# Editing a minibinder against a MarR family regulator

The target is a DNA-binding MarR family transcriptional regulator.

Target sequence: MNDPTEEGLWRPLRLLLARMDDDIARLYAGTDIKPTYVMELLRLHFRGPMTIRELAESVKRTHSALSQKVAAMKAAGLVEVAQGPDARSKLVSLTPAATAMVAKLAAEWRATEAASAELEAELPYPLSRVVADMEEALSRRSFHDRIAARLADDPAWQR

Starting binder: SEEERRAERELIALNDSLIAAADAAEAAGVSSSADGGGNLAFTKRLAYSLYDRKMERIRRRQQ

Structure prediction before any mutation:
Amino acid sequence: MNDPTEEGLWRPLRLLLARMDDDIARLYAGTDIKPTYVMELLRLHFRGPMTIRELAESVKRTHSALSQKVAAMKAAGLVEVAQGPDARSKLVSLTPAATAMVAKLAAEWRATEAASAELEAELPYPLSRVVADMEEALSRRSFHDRIAARLADDPAWQR
Amino acid sequence: SEEERRAERELIALNDSLIAAADAAEAAGVSSSADGGGNLAFTKRLAYSLYDRKMERIRRRQQ
């Protein structure tokens, strides 16, 4: 019996994504900037100060998750938090240190997007089309149901 | 539209899942200097890019 963990349609994809994550992260080696903060910092710069609710909506996160990230960015000296338009809201703005870094963050974002577009242009099919086709297939029959159907035929699972 | 709202909810859920994975790695003592909180840097941006293209497709159908 072969070790089933040696099979992996999705393992190469996960490893590829992890490698590309590391490639971006290496650009920030030796800095206090986490690359996952870059979107929020740029939004605060280009759109101005926002409440935690407004920022969460802008970057498509729950209020609770964004509030935790704001606390981390404040602890890193990247944002300031003040009383917002009413006593229960909090207004988030960049610190002078973060403002001084914006040009570098924006340059990295643009370069990464351009490199991504170049890579996608080398492919025979756009990645977004592949993802859309997969989502359509899964809407017709979920991944759960595809797995469950195979397990229904497997005596080892049905025992 | 309902299609747009569903796509937005899916991105929010994915972002919360990705953040939870990064938090779990840090709590497990994985050195942030090697694989720290930035290990989802491309993956997160890819999710937003795919979301933007999906929204564009939805809007074109509504025109």

All structures and effects on binding described here are computed, not measured.

## N39M, R45M and L50I

The binder's loop residue Asn39 grazes target Asp21 and Asp22. On binder helix 2, Arg45 lies against target Ile24 and Trp109 and pairs with Glu108, while Leu50 rests on target Ser128 and Val131. What follows from two methionines and an isoleucine?

Predicted binding is greatly reduced, and the starting design remains the running best. The variant has no reliable placement. Losing the salt bridge may matter, but the edits cannot be separated.

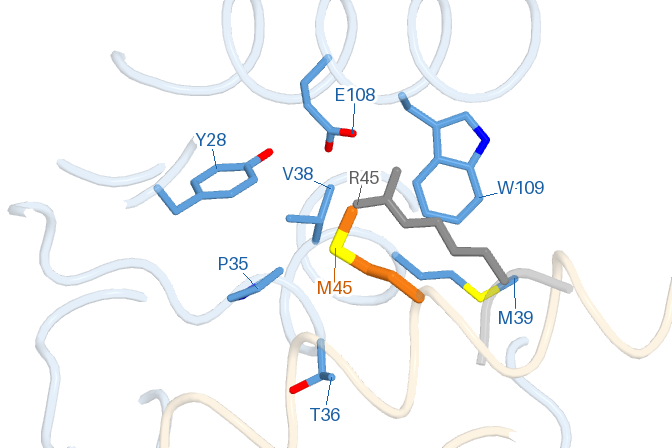
R45M overlaid on the earlier pose, with the old side chain gray, the new one orange and target residues, including Glu108 and Trp109, blue. Only one of the repeated predictions is pictured each time, with dashes for its possible hydrogen bonds; only those that persist from model to model count as bonds in the text.

## I12R

Ile12, on binder helix 1, sits against target Lys60 and Arg61. How does arginine fare there?

It is predicted to weaken binding sharply, and no dependable pose emerges. A positive charge beside two positive target residues probably brings repulsion where isoleucine offered nonpolar contact.

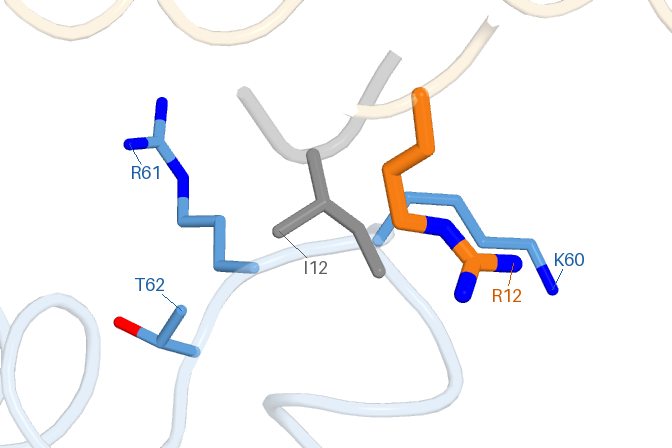
I12R overlaid on the earlier pose, beside target Lys60, Arg61 and Thr62.

## D16S, K44E and K54A

Asp16 on binder helix 1 hydrogen-bonds to target Thr62. On helix 2, Lys44 bonds to the target's Thr36 backbone and Glu40 but lies near its positive Arg61 and Lys69, and binder Lys54 pairs with target Glu135. What if two charges go and one reverses?

Predicted binding is reduced, with the pose left uncertain. Both lysine salt bridges are presumably lost, and binder Glu44 might be repelled by target Glu40.

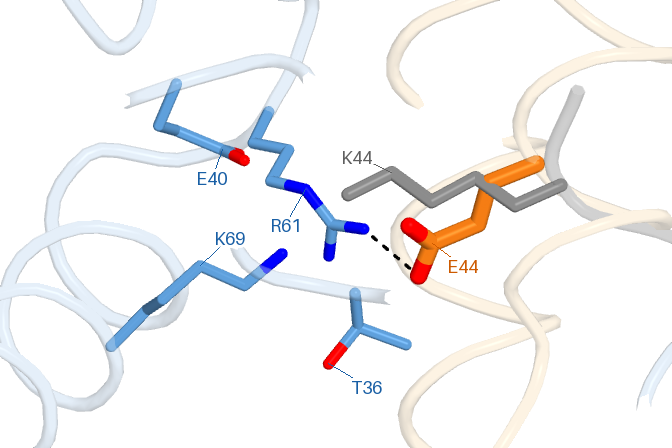
K44E with target Thr36, Glu40, Arg61 and Lys69.

## R45Y

Binder Arg45 touches target Ile24 and Trp109 and forms a salt bridge with Glu108. What does tyrosine do in its place?

It makes a far poorer predicted binder, without a trustworthy pose. Like methionine, tyrosine offers packing surface but no positive charge, which suggests that this site needs arginine's combination of reach and charge.

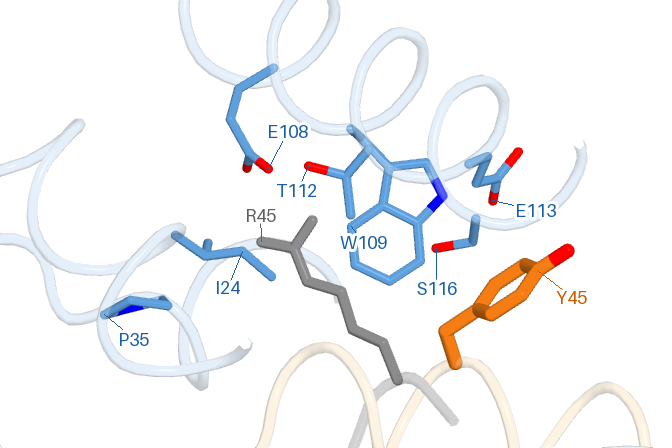
R45Y with target residues including Ile24, Glu108 and Trp109.

## D16N, N39R and L40D

Binder Asp16 bonds to target Thr62. In the binder's loop, Asn39 skims target Asp21 and Asp22, and Leu40 skims target Asp21 and Thr36. What comes of changing the charge at all three?

The edits are predicted to impair binding severely. No pose is firm enough to explain why, though a new carboxylate near target Asp21 could be unfavorable.

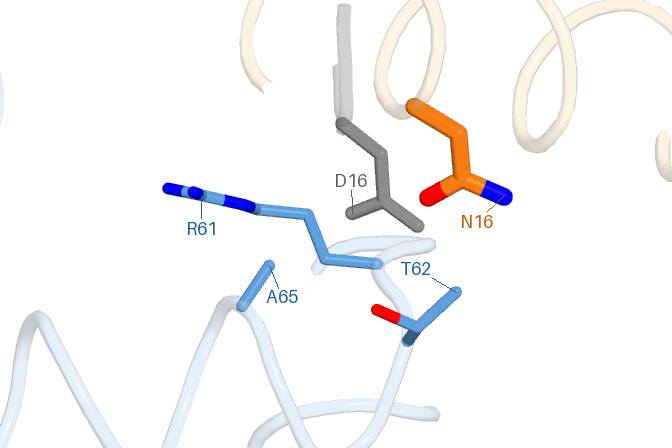
D16N with target Arg61, Thr62 and Ala65.

## I19D, K44Q and R53Q

Ile19 on binder helix 1 leans on target Arg61. Binder Lys44 bonds to target Thr36 and Glu40, close to Arg61 and Lys69, and Arg53 on helix 2 pairs with target Glu120 and touches Ser128. What do an aspartate and two glutamines bring?

Predicted binding is greatly improved, and this variant becomes the running best. Binder Asp19 forms a salt bridge with target Arg61, while Gln44 and Gln53 hydrogen-bond to target Arg61 and Ser128, respectively. Elsewhere, binder Glu26 and Arg57 gain salt bridges to target Lys34 and Glu135, and binder Ala41 loses contact with target Asp21 and Ile24. Better charge matching around target Arg61 is a likely reason, although no edit can be credited alone.

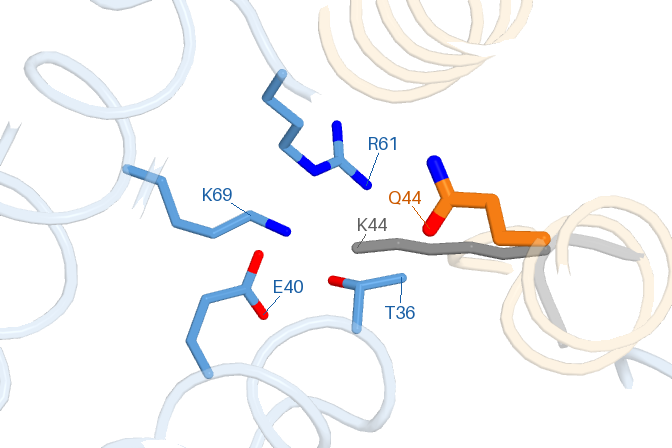
K44Q with target Thr36, Glu40, Arg61 and Lys69.

## N15M

Asn15 on binder helix 1 hydrogen-bonds to the target's Lys60 backbone and touches Arg61. What does methionine change?

It is predicted to strengthen binding, and joins the running best. Met15 gives up the hydrogen bond but still lies against target Arg61, while binder Asp16 gains a bond to the target's Thr62 backbone and packing against Thr62 and Ala65. Methionine favors helices and may suit the nonpolar stem of the arginine.

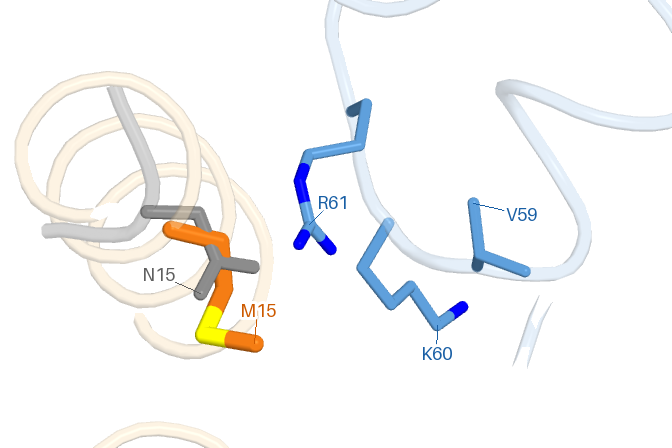
N15M with target Val59, Lys60 and Arg61.

## L11W

Leu11 on binder helix 1 rests against target Lys60. What happens with tryptophan?

Predicted binding is much reduced. Trp11 hydrogen-bonds to the backbone of target Lys60, but binder Asp16 loses its links to the target's Thr62 backbone and Ala65, and the loop's contacts shift. The bulky ring may disturb how helix 1 sits.

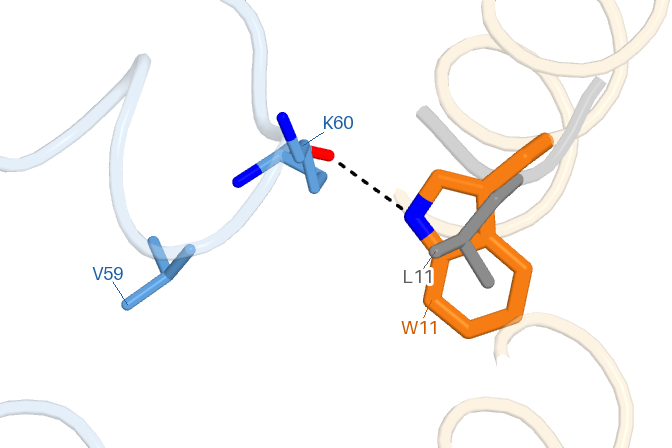
L11W with target Val59 and Lys60.

## R57P

Arg57, late in binder helix 2, touches target Ala132 and pairs with Glu135. How does proline compare?

The variant is a poorer predicted binder. Pro57 makes no lasting target contact, and binder Tyr48 trades hydrogen bonds with target Val59 and Arg61 for one with the Ser58 backbone. The lost salt bridge and proline's tendency to break helices could both contribute.

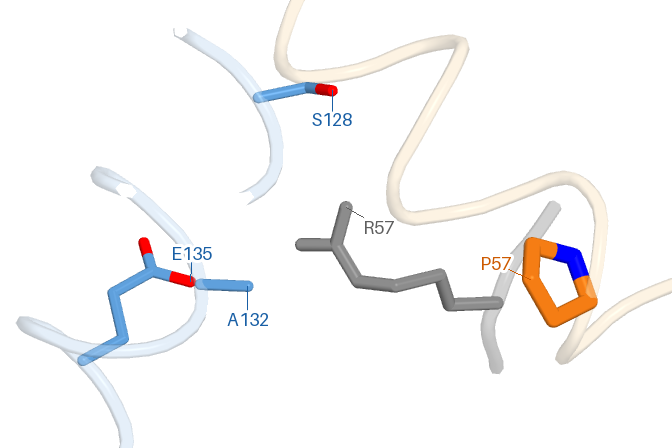
R57P with target Ser128, Ala132 and Glu135.

## Q53T

Binder Gln53 touches and hydrogen-bonds to target Ser128. What is the effect of the shorter threonine?

Predicted binding is essentially unchanged, and the running best keeps glutamine. Thr53 only brushes the serine, so this hydrogen bond appears to contribute little.

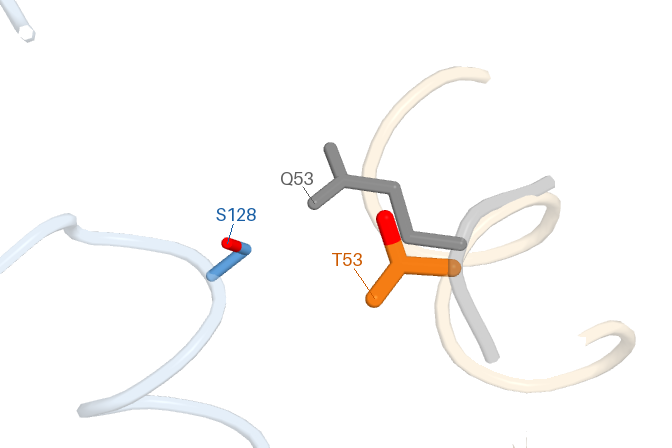
Q53T with target Ser128.

## L11Y, F42R and K54Y

Phe42, early in binder helix 2, nestles among target Leu17, Met20, Asp21 and Ile24. Binder Leu11 touches target Lys60, and binder Lys54 pairs with target Glu135. What results from replacing all three?

The combination is predicted to weaken binding greatly and yields no credible pose. Putting a charge into the phenylalanine's largely nonpolar site is a plausible cause, though either tyrosine may share responsibility.

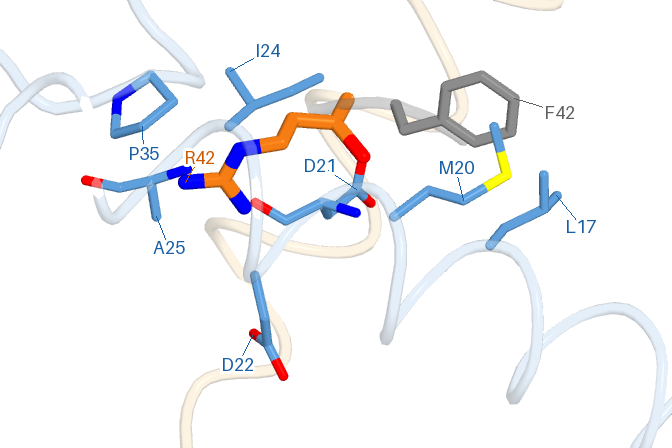
F42R with target residues including Leu17, Met20, Asp21 and Ile24.

## S33A, L40I and K54L

In the binder's loop, Ser33 scarcely reaches target Ala18, and Leu40 grazes target Asp21 and Thr36. Binder Lys54 pairs with target Glu135. How do three nonpolar replacements fare?

They give a much poorer predicted binder. Ala33 meets target Ala18 and bonds through its backbone to Asp22, and Ile40 meets target Thr36. However, Leu54 cannot form the salt bridge, and binder Tyr48 and Gln53 lose hydrogen bonds. The losses along helix 2 may outweigh the closer loop contact.

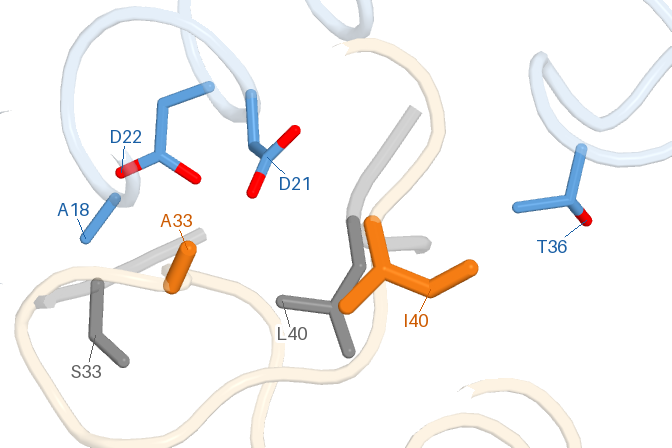
S33A and L40I with target Ala18, Asp21, Asp22 and Thr36.

## A34W, D35W and N39F

Binder Ala34 and Asp35 lie at the fringe of target Ala18, and Asn39 in the running best rests on target Pro35. What do three aromatic rings do in this loop?

They are predicted to impair binding. Neither tryptophan settles on the target, though Phe39 touches target Asp21 and bonds to it through its backbone. Among other shifts, binder Gln44 loses its bond to target Arg61, so the added bulk may unsettle the interface beyond the loop.

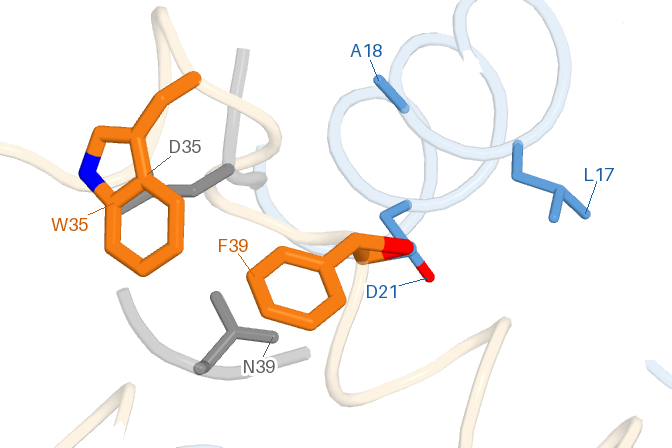
N39F and D35W near target Leu17, Ala18 and Asp21, with the old binder overlaid on the new pose.

## E8V

Glu8 on binder helix 1 forms a salt bridge with target Lys60. What if it becomes valine?

Predicted binding is reduced. Val8 hardly reaches the lysine and no other contacts change, which points to the lost charge pair.

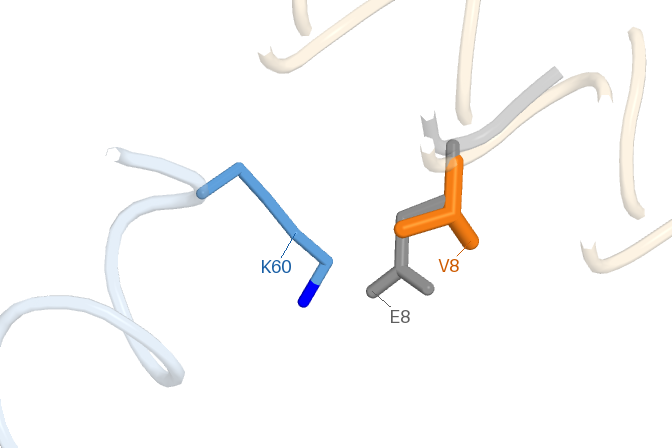
E8V with target Lys60.

## A34W, T43K and Q53T

Thr43 on binder helix 2 hydrogen-bonds to target Asp21 through both backbone and side chain. Binder Ala34 skims target Ala18, and binder Gln53 bonds to target Ser128. What does editing them together do?

It is predicted to impair binding heavily. Trp34 lies against target Tyr28, Pro35 and Val38 and bonds to the Ile33 backbone, and Thr53 touches target Ala132, but Lys43 has no stable partner. Since Q53T alone makes little difference, the lost Thr43 bonds are a reasonable suspect, though the tryptophan cannot be cleared.

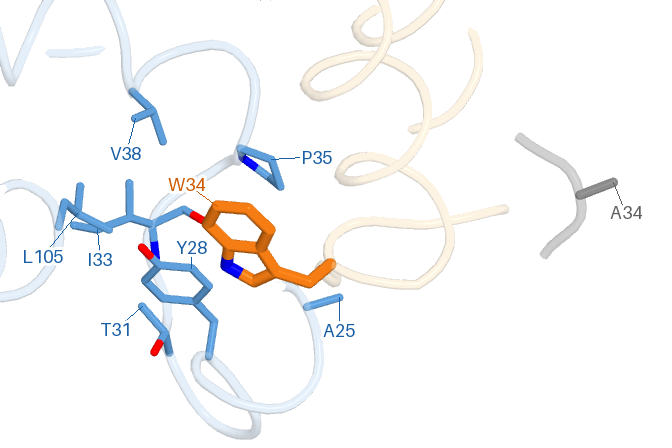
A34W near target Tyr28, Ile33, Pro35 and Val38, with the old binder overlaid on the new pose.

## K54R

Binder Lys54 lies against target Glu135 in a salt bridge. How does arginine compare?

Predicted binding stays about the same, and lysine is retained. Arg54 makes only glancing contact with the glutamate, and binder Gln53 loses its bond to target Ser128. This salt bridge therefore seems dispensable, at least while a positive charge remains, and its loss may not explain the earlier variants edited here.

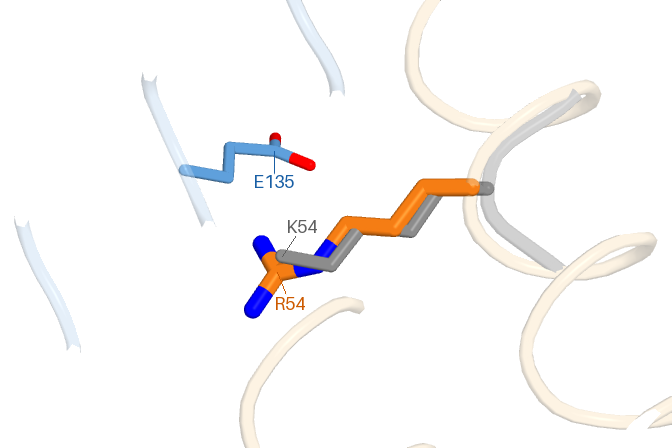
K54R with target Glu135.

## Y51V

Tyr51 on binder helix 2 lies against target Lys60. What follows from a change to valine?

Predicted binding is sharply reduced. Val51 holds no target contact, binder Tyr48 loses hydrogen bonds to target Val59 and Arg61, and binder Gln53 loses its bond to target Ser128. The ring probably both covers the lysine and supports Tyr48, one helical turn away.

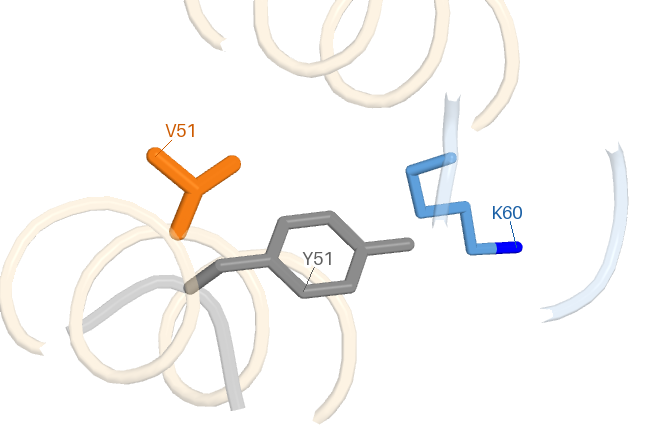
Y51V with target Lys60.

## E26D

Glu26 on binder helix 1 pairs with target Lys34. What does shortening it by one carbon do?

Predicted binding is about level, and the running best keeps glutamate. Asp26 makes the same salt bridge, suggesting that either length serves.

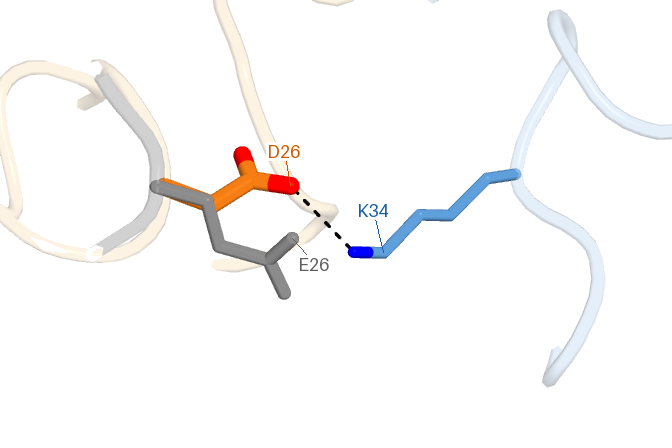
E26D with target Lys34.

## N39I

The binder's loop residue Asn39 rests on target Pro35. How does isoleucine fare?

It is predicted to weaken binding. Ile39 leaves the proline and only grazes target Thr36. Asparagine adopts turn conformations that are difficult for a branched residue like isoleucine, so loop shape may be the reason.

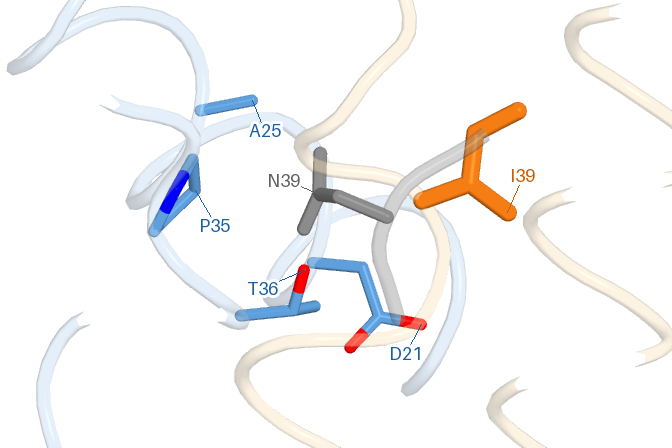
N39I with target Asp21, Ala25, Pro35 and Thr36.

## The design with N15M, I19D, K44Q and R53Q

The overall best carries these four edits. It is a far better predicted binder than the start, with a confidently modelled interface.

Final binder: SEEERRAERELIALMDSLDAAADAAEAAGVSSSADGGGNLAFTQRLAYSLYDQKMERIRRRQQ

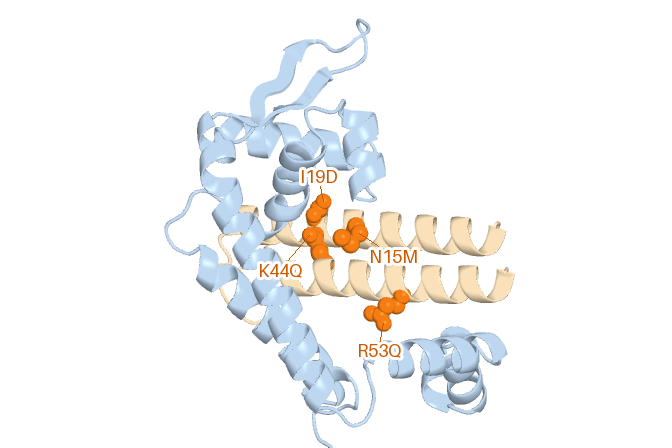
The final complex, with the target pale blue, the binder pale orange and the side chains that differ from the start as orange spheres.

## What this target wants from a binder

Around the target's positive Lys60, Arg61 and Lys69, the predictions favor acids at binder positions 8 and 19 and a neutral glutamine at 44, although 19 and 44 improve only as part of a group. Binder Leu11, Ile12, Met15, Tyr48 and Tyr51 supply the packing there, and Asp16 holds target Thr62.

At the start of binder helix 2, the favored arrangement has Phe42 in a nonpolar site, Thr43 and the neighboring backbone bonded to target Asp21, and Arg45 reaching target Glu108 and Trp109. Farther along, binder Leu46 and Leu50 add packing, and positive residues at 54 and 57 face target Glu135. There is latitude for either acid at 26, glutamine or threonine at 53, and lysine or arginine at 54.

The predictions disfavor arginine at binder position 12, tryptophan at 11, valine at 8 or 51, proline at 57 and uncharged replacements at 45. They also favor leaving the loop as it is, since every variant that edits it is a poorer predicted binder, even when it gains contacts.